# Fitting a nanobody to the helical surface of excisionase

How does a binder cover greasy side chains without stranding the charges beside them? This site on excisionase mixes aromatic and aliphatic residues with acidic, basic and amide groups. Burying nonpolar surface is generally favorable, but a polar group that loses its water needs another partner.

Target sequence: MTDEPKKHRFLTISQTAEELNVNQNQIRALLSSGELRGIQVGGRGLWRIGANDIEDFIAETYRRTAERIAAGELKGDGESGPE

Starting nanobody: QLQLVESGGGLVQPGGSLRLSCEASGFTSSRYVMGWYRQAPGKQRELVAFITPYGRQEYADSVKGRFTISRDNAKNTVYLQMNSLRPEDTAIYYCAASRFTSGGPKTYWGKGTPVTVSS

Predicted starting complex, target first:
């Protein structure tokens, strides 16, 4: 059911940025802050991000946003419904 | 244009079941985190359940074991199966679609479908 044939076990920063629909510098910032887990291969700057780490990041970010909505801290919808 | 349209709400007795549907149009929902939220009168909107693009499902503690979120990508539709309903489940239920953007997460909302659990 959750098995996707094309899913990489580890992704590069470029592949992760495409997957999350953000730019590569945003991925680098997430890795540096620890919000997104990854491993460095061969020393400095060469990152690999596990598919499960991406999934965890998505779920955790979503939960945090939902908790802020429930606390009344965030009007989470500048735009109700897509246009 | 992108739309989310909820259906399946209504009046049901405690212990009953309802199945909510959320049909997406104008975008491919399988690339989004799809979620169900609910809002009772006088309360803030709260997360009920969500399903990620990779199929991970999560639930609020208050509904675990009673509610099931699922997705049918061929119909671009997300479902919430609600079993063993209780009066405290009474709320307007909203479908939400979320995806990261360069400016952070962005969420699109449906108009909601009311659910009343009452004898």

All structures and binding effects described here are computed, not measured. Residues are numbered sequentially along each chain, without an antibody numbering scheme. Every replacement is in the nanobody, and each mutant is made from and compared with the baseline, the best design so far.

## Phe50Val

Phe50, in the binder's CDR2, lies against target Ala59, Tyr62 and Arg63. Can the smaller valine do the same job?

The mutant is predicted to bind far worse, and Phe50 stays. No reliable bound arrangement emerges, so new contacts cannot be read. Valine is hydrophobic but probably too short to cover the same surface.

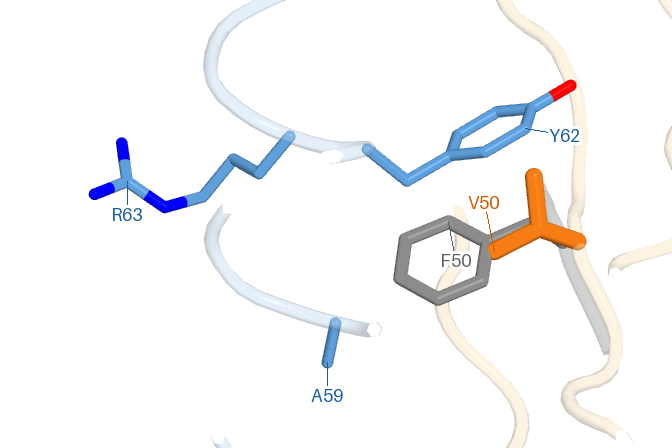
Phe50Val beside target Ala59, Tyr62 and Arg63, with the old side chain gray, the new one orange and target residues blue. In every panel, a dashed line is a polar contact in that particular model; the description keeps to bonds found in a majority of the models.

## Val33Trp

Val33 in CDR1 also rests on target Tyr62. What happens when tryptophan offers that ring a larger partner?

Predicted affinity falls sharply, and the baseline stands. The complex cannot be modelled with confidence. One plausible reading is that the indole needs more room than this position affords.

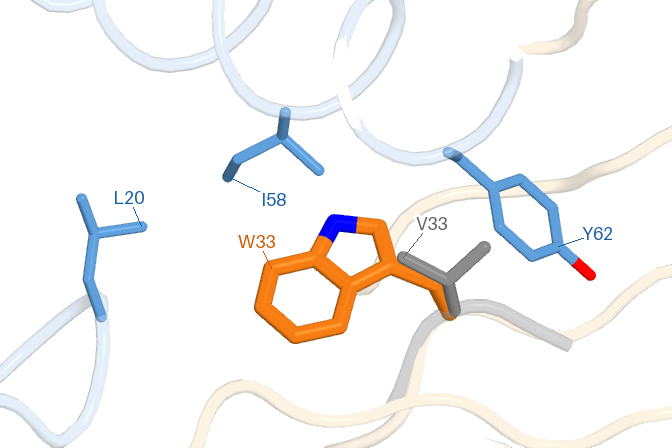
Val33Trp with target Leu20, Ile58 and Tyr62.

## Thr52Leu

Thr52 in CDR2 forms a hydrogen bond with target Glu55. How does leucine fare, with more hydrocarbon and no hydroxyl?

Predicted affinity is about the same, so threonine remains. Leu52 lies against target Glu55 and Ile58, and the backbone of binder Tyr59 gains a hydrogen bond to target Arg63. Binder Gln44, Leu47 and Arg56 each lose some packing, so gains and losses may cancel.

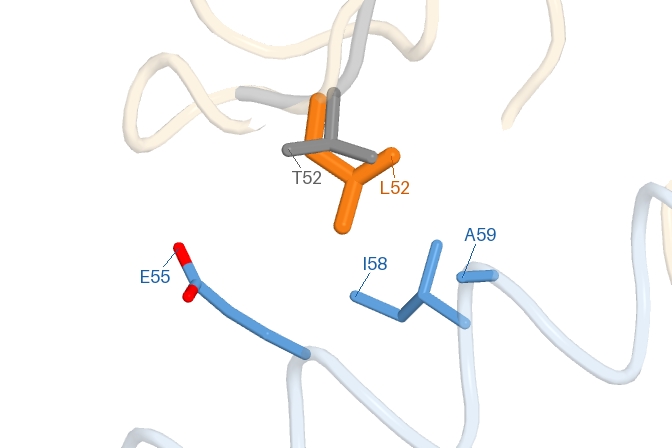
Thr52Leu with target Glu55, Ile58 and Ala59.

## Phe50Glu/Arg56Tyr

Phe50 covers target Ala59, Tyr62 and Arg63. Its CDR2 neighbor Arg56 touches target Glu55 and Ala59 and pairs with Asp56, while sitting near the like charge of Arg63. Do glutamate at 50 and tyrosine at 56 suit these surroundings?

This pair is predicted to bind far worse and is dropped, with no dependable structure to inspect. The effects cannot be separated, though the result agrees with Phe50Val in suggesting that the ring matters.

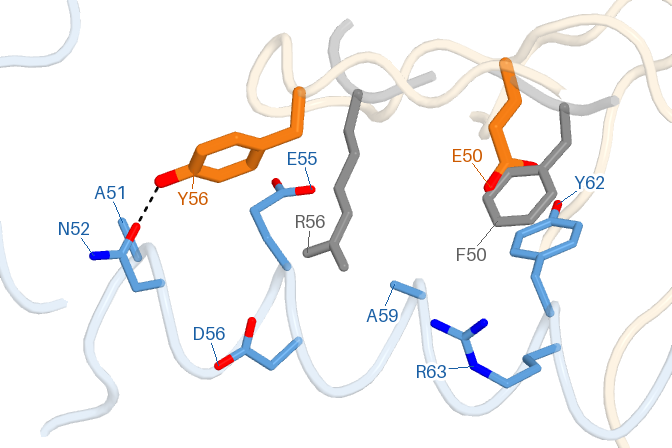
Phe50Glu/Arg56Tyr with target Glu55, Asp56, Ala59, Tyr62 and Arg63.

## Tyr54Lys

Tyr54 in CDR2 contacts target Lys7 and Glu55 and hydrogen-bonds to Glu19. What does a positively charged lysine do here?

Predicted affinity hardly moves, and the baseline is unchanged. Lys54 forms a salt bridge with target Glu19 and still touches Glu55, but it also approaches target Arg9. That repulsion may offset the new attraction.

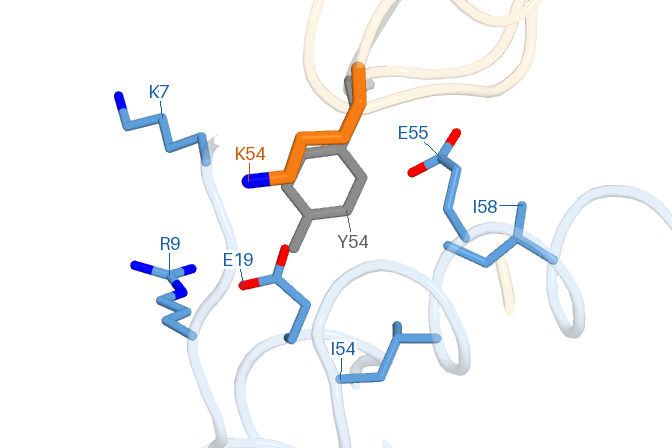
Tyr54Lys with target Lys7, Arg9, Glu19 and Glu55.

## Phe50Ile/Tyr54Asn

Isoleucine replaces the Phe50 ring over target Ala59, Tyr62 and Arg63, while asparagine replaces Tyr54 beside target Lys7, Glu19 and Glu55. Can these smaller side chains stand in for the aromatics?

Predicted affinity is far lower, and neither is kept. The binder's placement is uncertain, and either replacement could contribute, but every mutant lacking Phe50 has now fared badly.

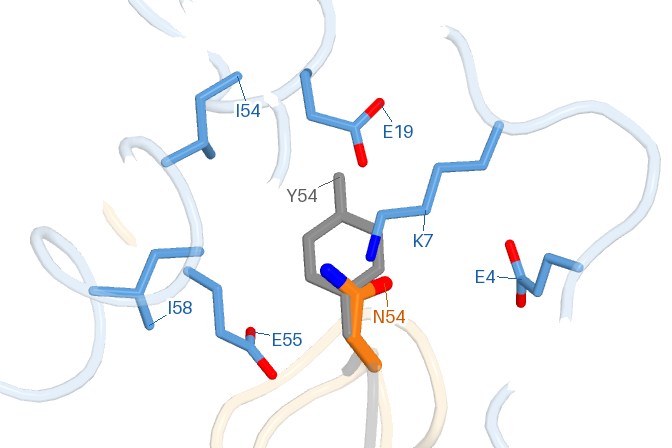
Tyr54Asn, with the mutant laid onto the earlier design's pose, near target Lys7, Glu19 and Glu55.

## Tyr54Arg

Tyr54 still lies against target Lys7 and Glu55, hydrogen-bonded to Glu19. Will arginine behave as lysine does?

The arginine mutant is predicted to bind better and becomes the baseline. Arg54 makes a salt bridge with target Glu19 and rests against Glu55, without lysine's close approach to target Arg9. Its longer reach and broader guanidinium group may place the charge more favorably.

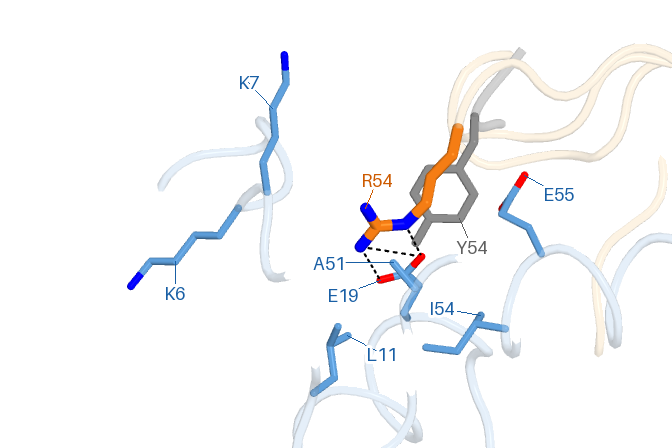
Tyr54Arg with target Lys7, Leu11, Glu19 and Glu55.

## Pro105Tyr

Pro105 in CDR3 only grazes target Thr61. What follows from exchanging this small, rigid residue for tyrosine?

Predicted affinity rises, and Tyr105 is carried forward. Its ring lies across target Thr61 and Thr65, probably covering helix surface that proline leaves open. Nearby, binder Thr52 gains contact with target Ile58, and binder Phe100 trades target Leu20 for Val22.

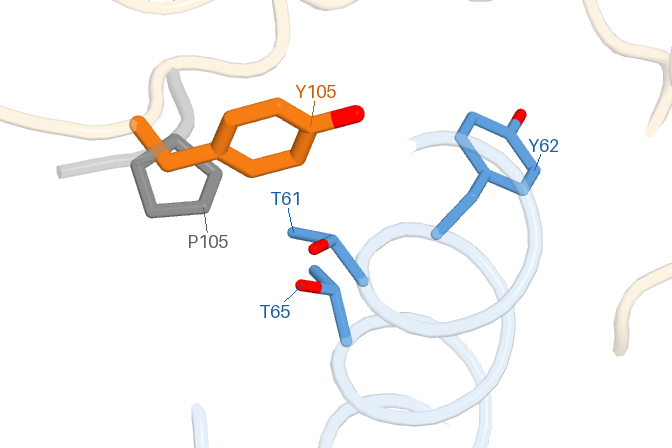
Pro105Tyr with target Thr61, Tyr62 and Thr65.

## Glu58Asp

Glu58 in CDR2 forms a salt bridge with target Arg63. Is aspartate, with the same charge on a shorter chain, equivalent?

It is predicted to bind worse, so glutamate stays. The salt bridge survives, and the contacts therefore do not explain the loss. The shorter chain may reach its partner with poorer geometry.

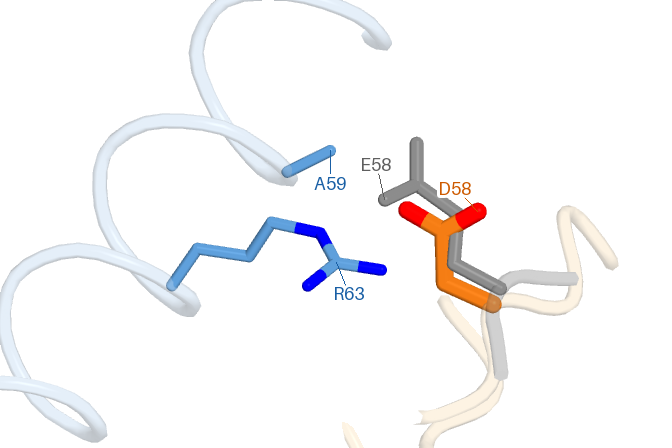
Glu58Asp with target Ala59 and Arg63.

## Lys106Arg

Lys106 in CDR3 has no consistent partner on the target. Does arginine make a difference?

Predicted affinity stays level, and lysine is retained. Arg106 merely brushes target Asp77 and Glu79, probably too loosely for the opposite charges to contribute much.

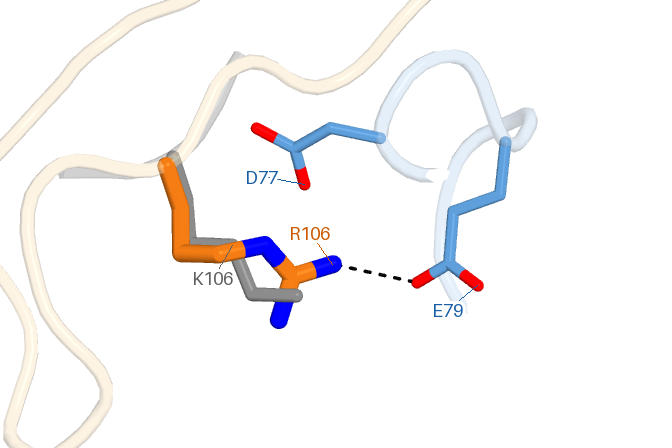
Lys106Arg with target Asp77 and Glu79.

## Gly35Arg

Gly35 in CDR1 has no side chain and scarcely reaches target Tyr62. How does the interface respond to arginine here?

Predicted affinity falls steeply, and the replacement is discarded. The modelled complex is too uncertain to interpret. A likely difficulty is burying a charge beside the target ring without an acidic partner.

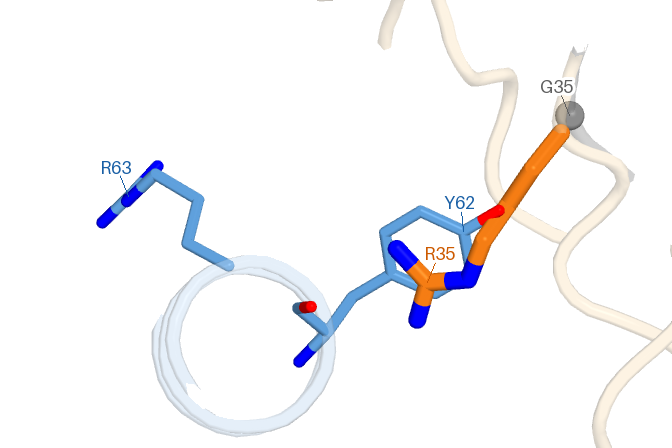
Gly35Arg, laid onto the earlier design's pose, with target Tyr62 and Arg63.

## Val33Lys/Arg54Lys

Val33 touches target Tyr62, while Arg54 pairs with target Glu19 and contacts Glu55. What if both become lysine?

The mutant is predicted to bind far worse, has no trustworthy docked structure and is set aside. Since lysine at 54 is compatible with a modelled complex in Tyr54Lys, suspicion falls on the charge at 33, although that replacement is not tested alone.

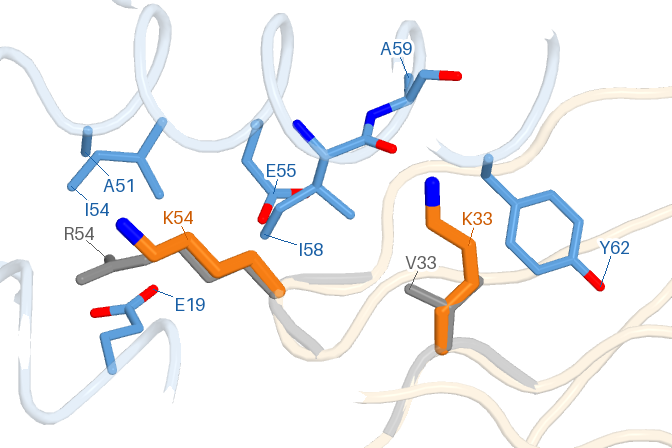
Val33Lys/Arg54Lys, laid onto the earlier design's pose, with target Glu19, Glu55 and Tyr62.

## Arg56His/Phe100Tyr

Arg56 touches target Glu55 and pairs with Asp56, close to Arg63. Phe100 in CDR3 meets target Val22 and Phe57, and its backbone hydrogen-bonds to Asn21. How do histidine at 56 and tyrosine at 100 compare?

Predicted affinity is lower, so the baseline holds. His56 loses the salt bridge, and binder Phe50 loses contact with target Arg63. Tyr100 keeps the backbone bond and target Val22 but exchanges Phe57 for Thr61. Lost charge pairing, a hydroxyl in a nonpolar patch, or both could be responsible.

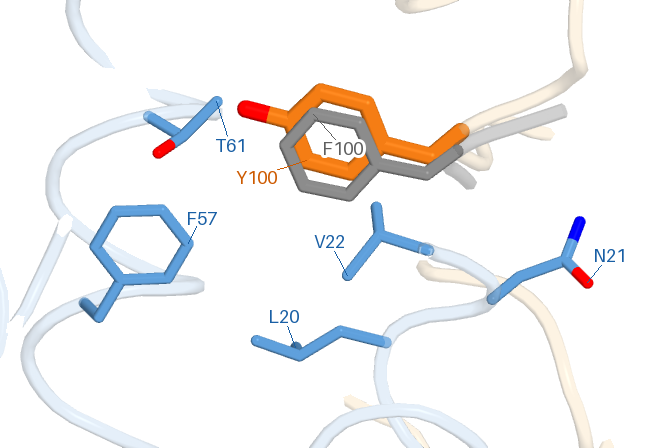
Phe100Tyr with target Asn21, Val22, Phe57 and Thr61.

## Tyr105Phe

Tyr105 lies on target Thr61 and Thr65. What happens when phenylalanine takes its place, removing only the hydroxyl?

The mutant is predicted to bind about as well, and tyrosine stays. Phe105 covers the same threonines and also target Tyr62, suggesting that the ring supplies most of the benefit here.

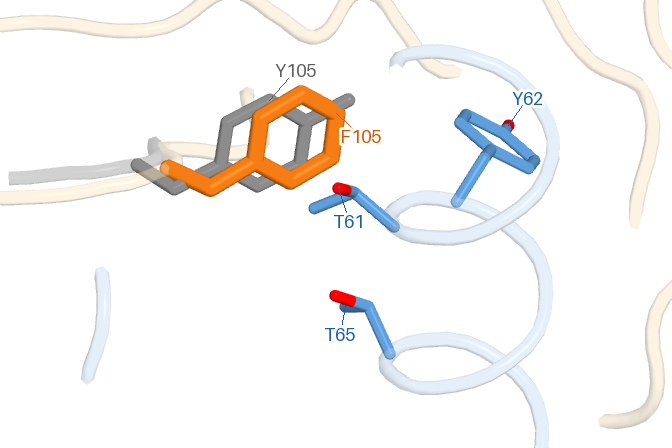
Tyr105Phe with target Thr61, Tyr62 and Thr65.

## Arg99Ser

Arg99 in CDR3 leans on target Asn21 and forms no salt bridge with the target. Will a small, polar serine serve?

Predicted affinity is far lower, and Arg99 remains. Ser99 hardly reaches target Asn21, and the backbone of binder Phe100 loses its hydrogen bond to that residue. The long side chain may help seat the loop, though these contacts may not explain so large a loss.

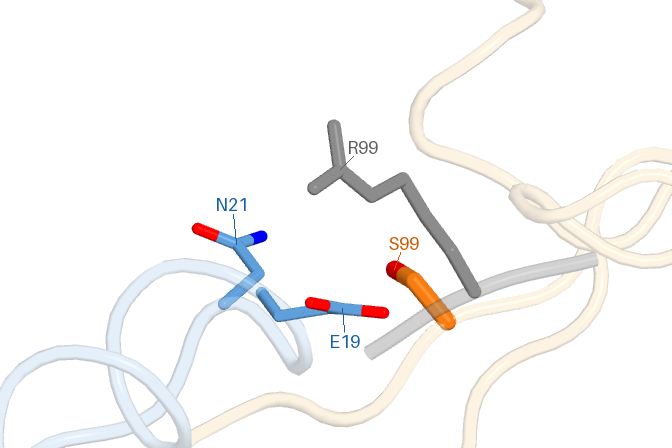
Arg99Ser with target Glu19 and Asn21.

## Arg54Tyr/Arg99Gln

Arg54 engages target Glu19 and Glu55, and Arg99 rests on target Asn21. What comes of replacing them with neutral tyrosine and glutamine?

The pair is predicted to bind worse and is not adopted. Tyr54 offers target Glu19 a hydrogen bond in place of the salt bridge. Gln99 only skims target Asn21, and the binder's Phe100 backbone bond disappears again, as does the bond from Thr52 to target Glu55. New hydrogen bonds from binder Tyr105 to target Thr61 and the Ile58 backbone apparently do not compensate.

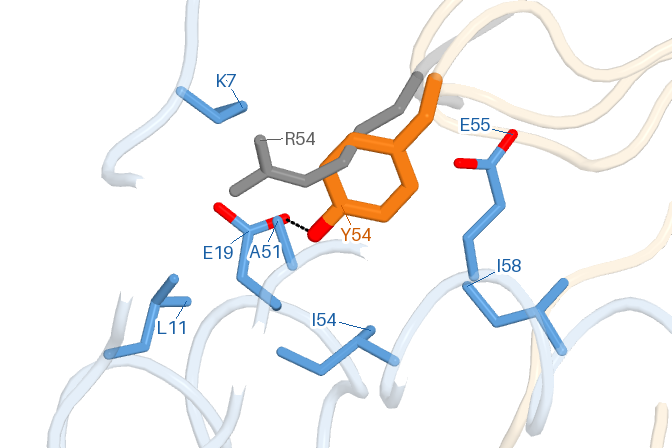
Arg54Tyr with target Glu19, Ile54, Glu55 and Ile58.

## Arg54Tyr

Arg54 pairs with target Glu19 and lies against Glu55. What does tyrosine do there when Arg99 is left intact?

Predicted affinity again falls, so Arg54 stays. Tyr54 touches target Lys7 and Glu55 and hydrogen-bonds to Glu19, presumably a weaker interaction than the charge pair. Because this replacement is costly alone, the preceding loss cannot simply be assigned to Gln99.

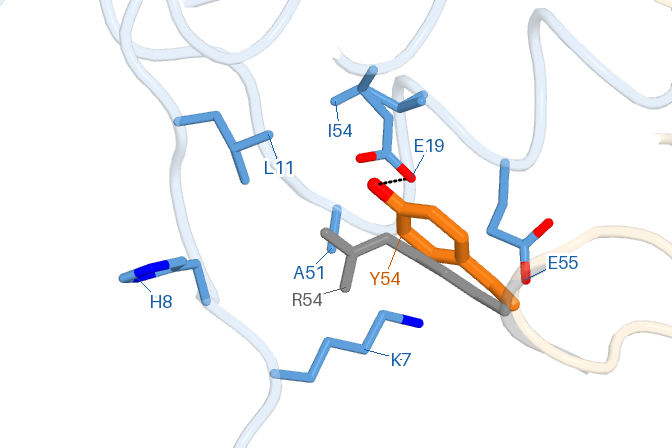
Arg54Tyr with target Lys7, Glu19 and Glu55.

## Gly35Met/Ser102Asn

Gly35 makes only glancing contact with target Tyr62. Ser102 in CDR3, whose backbone bonds to target Gln26 in the starting design, has no stable partner in the baseline. How do methionine at 35 and asparagine at 102 fare?

Predicted affinity is higher, and both enter the baseline. Met35 settles against target Tyr62, while Asn102 contacts target Asn23 and hydrogen-bonds to its side chain and backbone. Target Tyr62 also gains a hydrogen bond from binder Ser98 and loses its contacts with binder Tyr37 and Leu47. Neither replacement can be credited alone, but methionine's fit suggests that arginine's difficulty at 35 involves charge more than bulk.

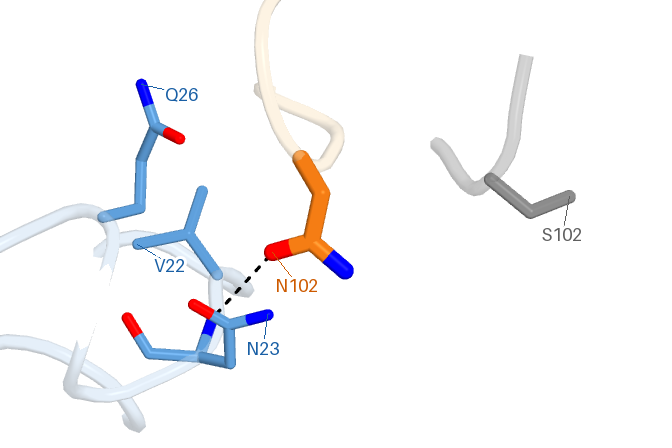
Ser102Asn, with the old binder laid onto the new pose, near target Val22, Asn23 and Gln26.

## Gly35Met/Tyr54Arg/Ser102Asn/Pro105Tyr

The best design overall carries these four replacements and is predicted to bind far better than the start, with a confidently modelled interface.

Final nanobody: QLQLVESGGGLVQPGGSLRLSCEASGFTSSRYVMMWYRQAPGKQRELVAFITPRGRQEYADSVKGRFTISRDNAKNTVYLQMNSLRPEDTAIYYCAASRFTNGGYKTYWGKGTPVTVSS

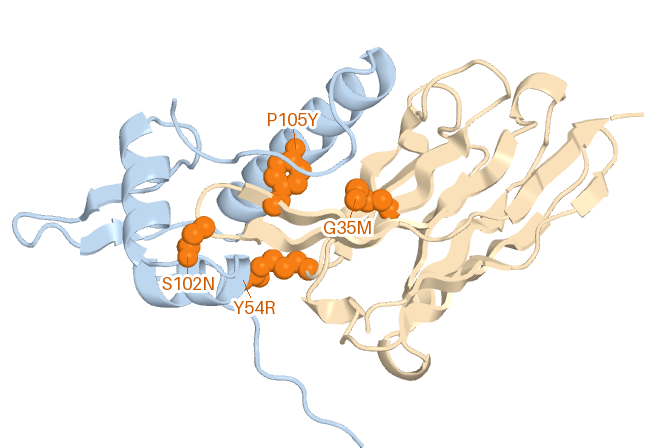
The whole final complex, with the target pale blue, the binder pale orange and side chains that differ from the start as orange spheres.

## What this target wants from a binder

The predictions favor a close, nonpolar enclosure around target Tyr62: phenylalanine at binder position 50, compact valine at 33 and an aromatic ring at 105. Methionine at 35 joins this group and is favored together with asparagine at 102, which bonds to target Asn23.

Around that center, they favor charges with suitable reach. Binder Arg54 pairs with target Glu19, binder Arg56 with target Asp56, and binder Glu58 with target Arg63. In CDR3, Arg99 and the Phe100 backbone engage target Asn21, while the Phe100 ring covers a patch that includes target Leu20, Phe57 and Ile58.

The predictions argue against removing the ring at 50, putting a bulky residue at 33, shortening 58 or 99, and introducing charge among the binder residues that surround target Tyr62.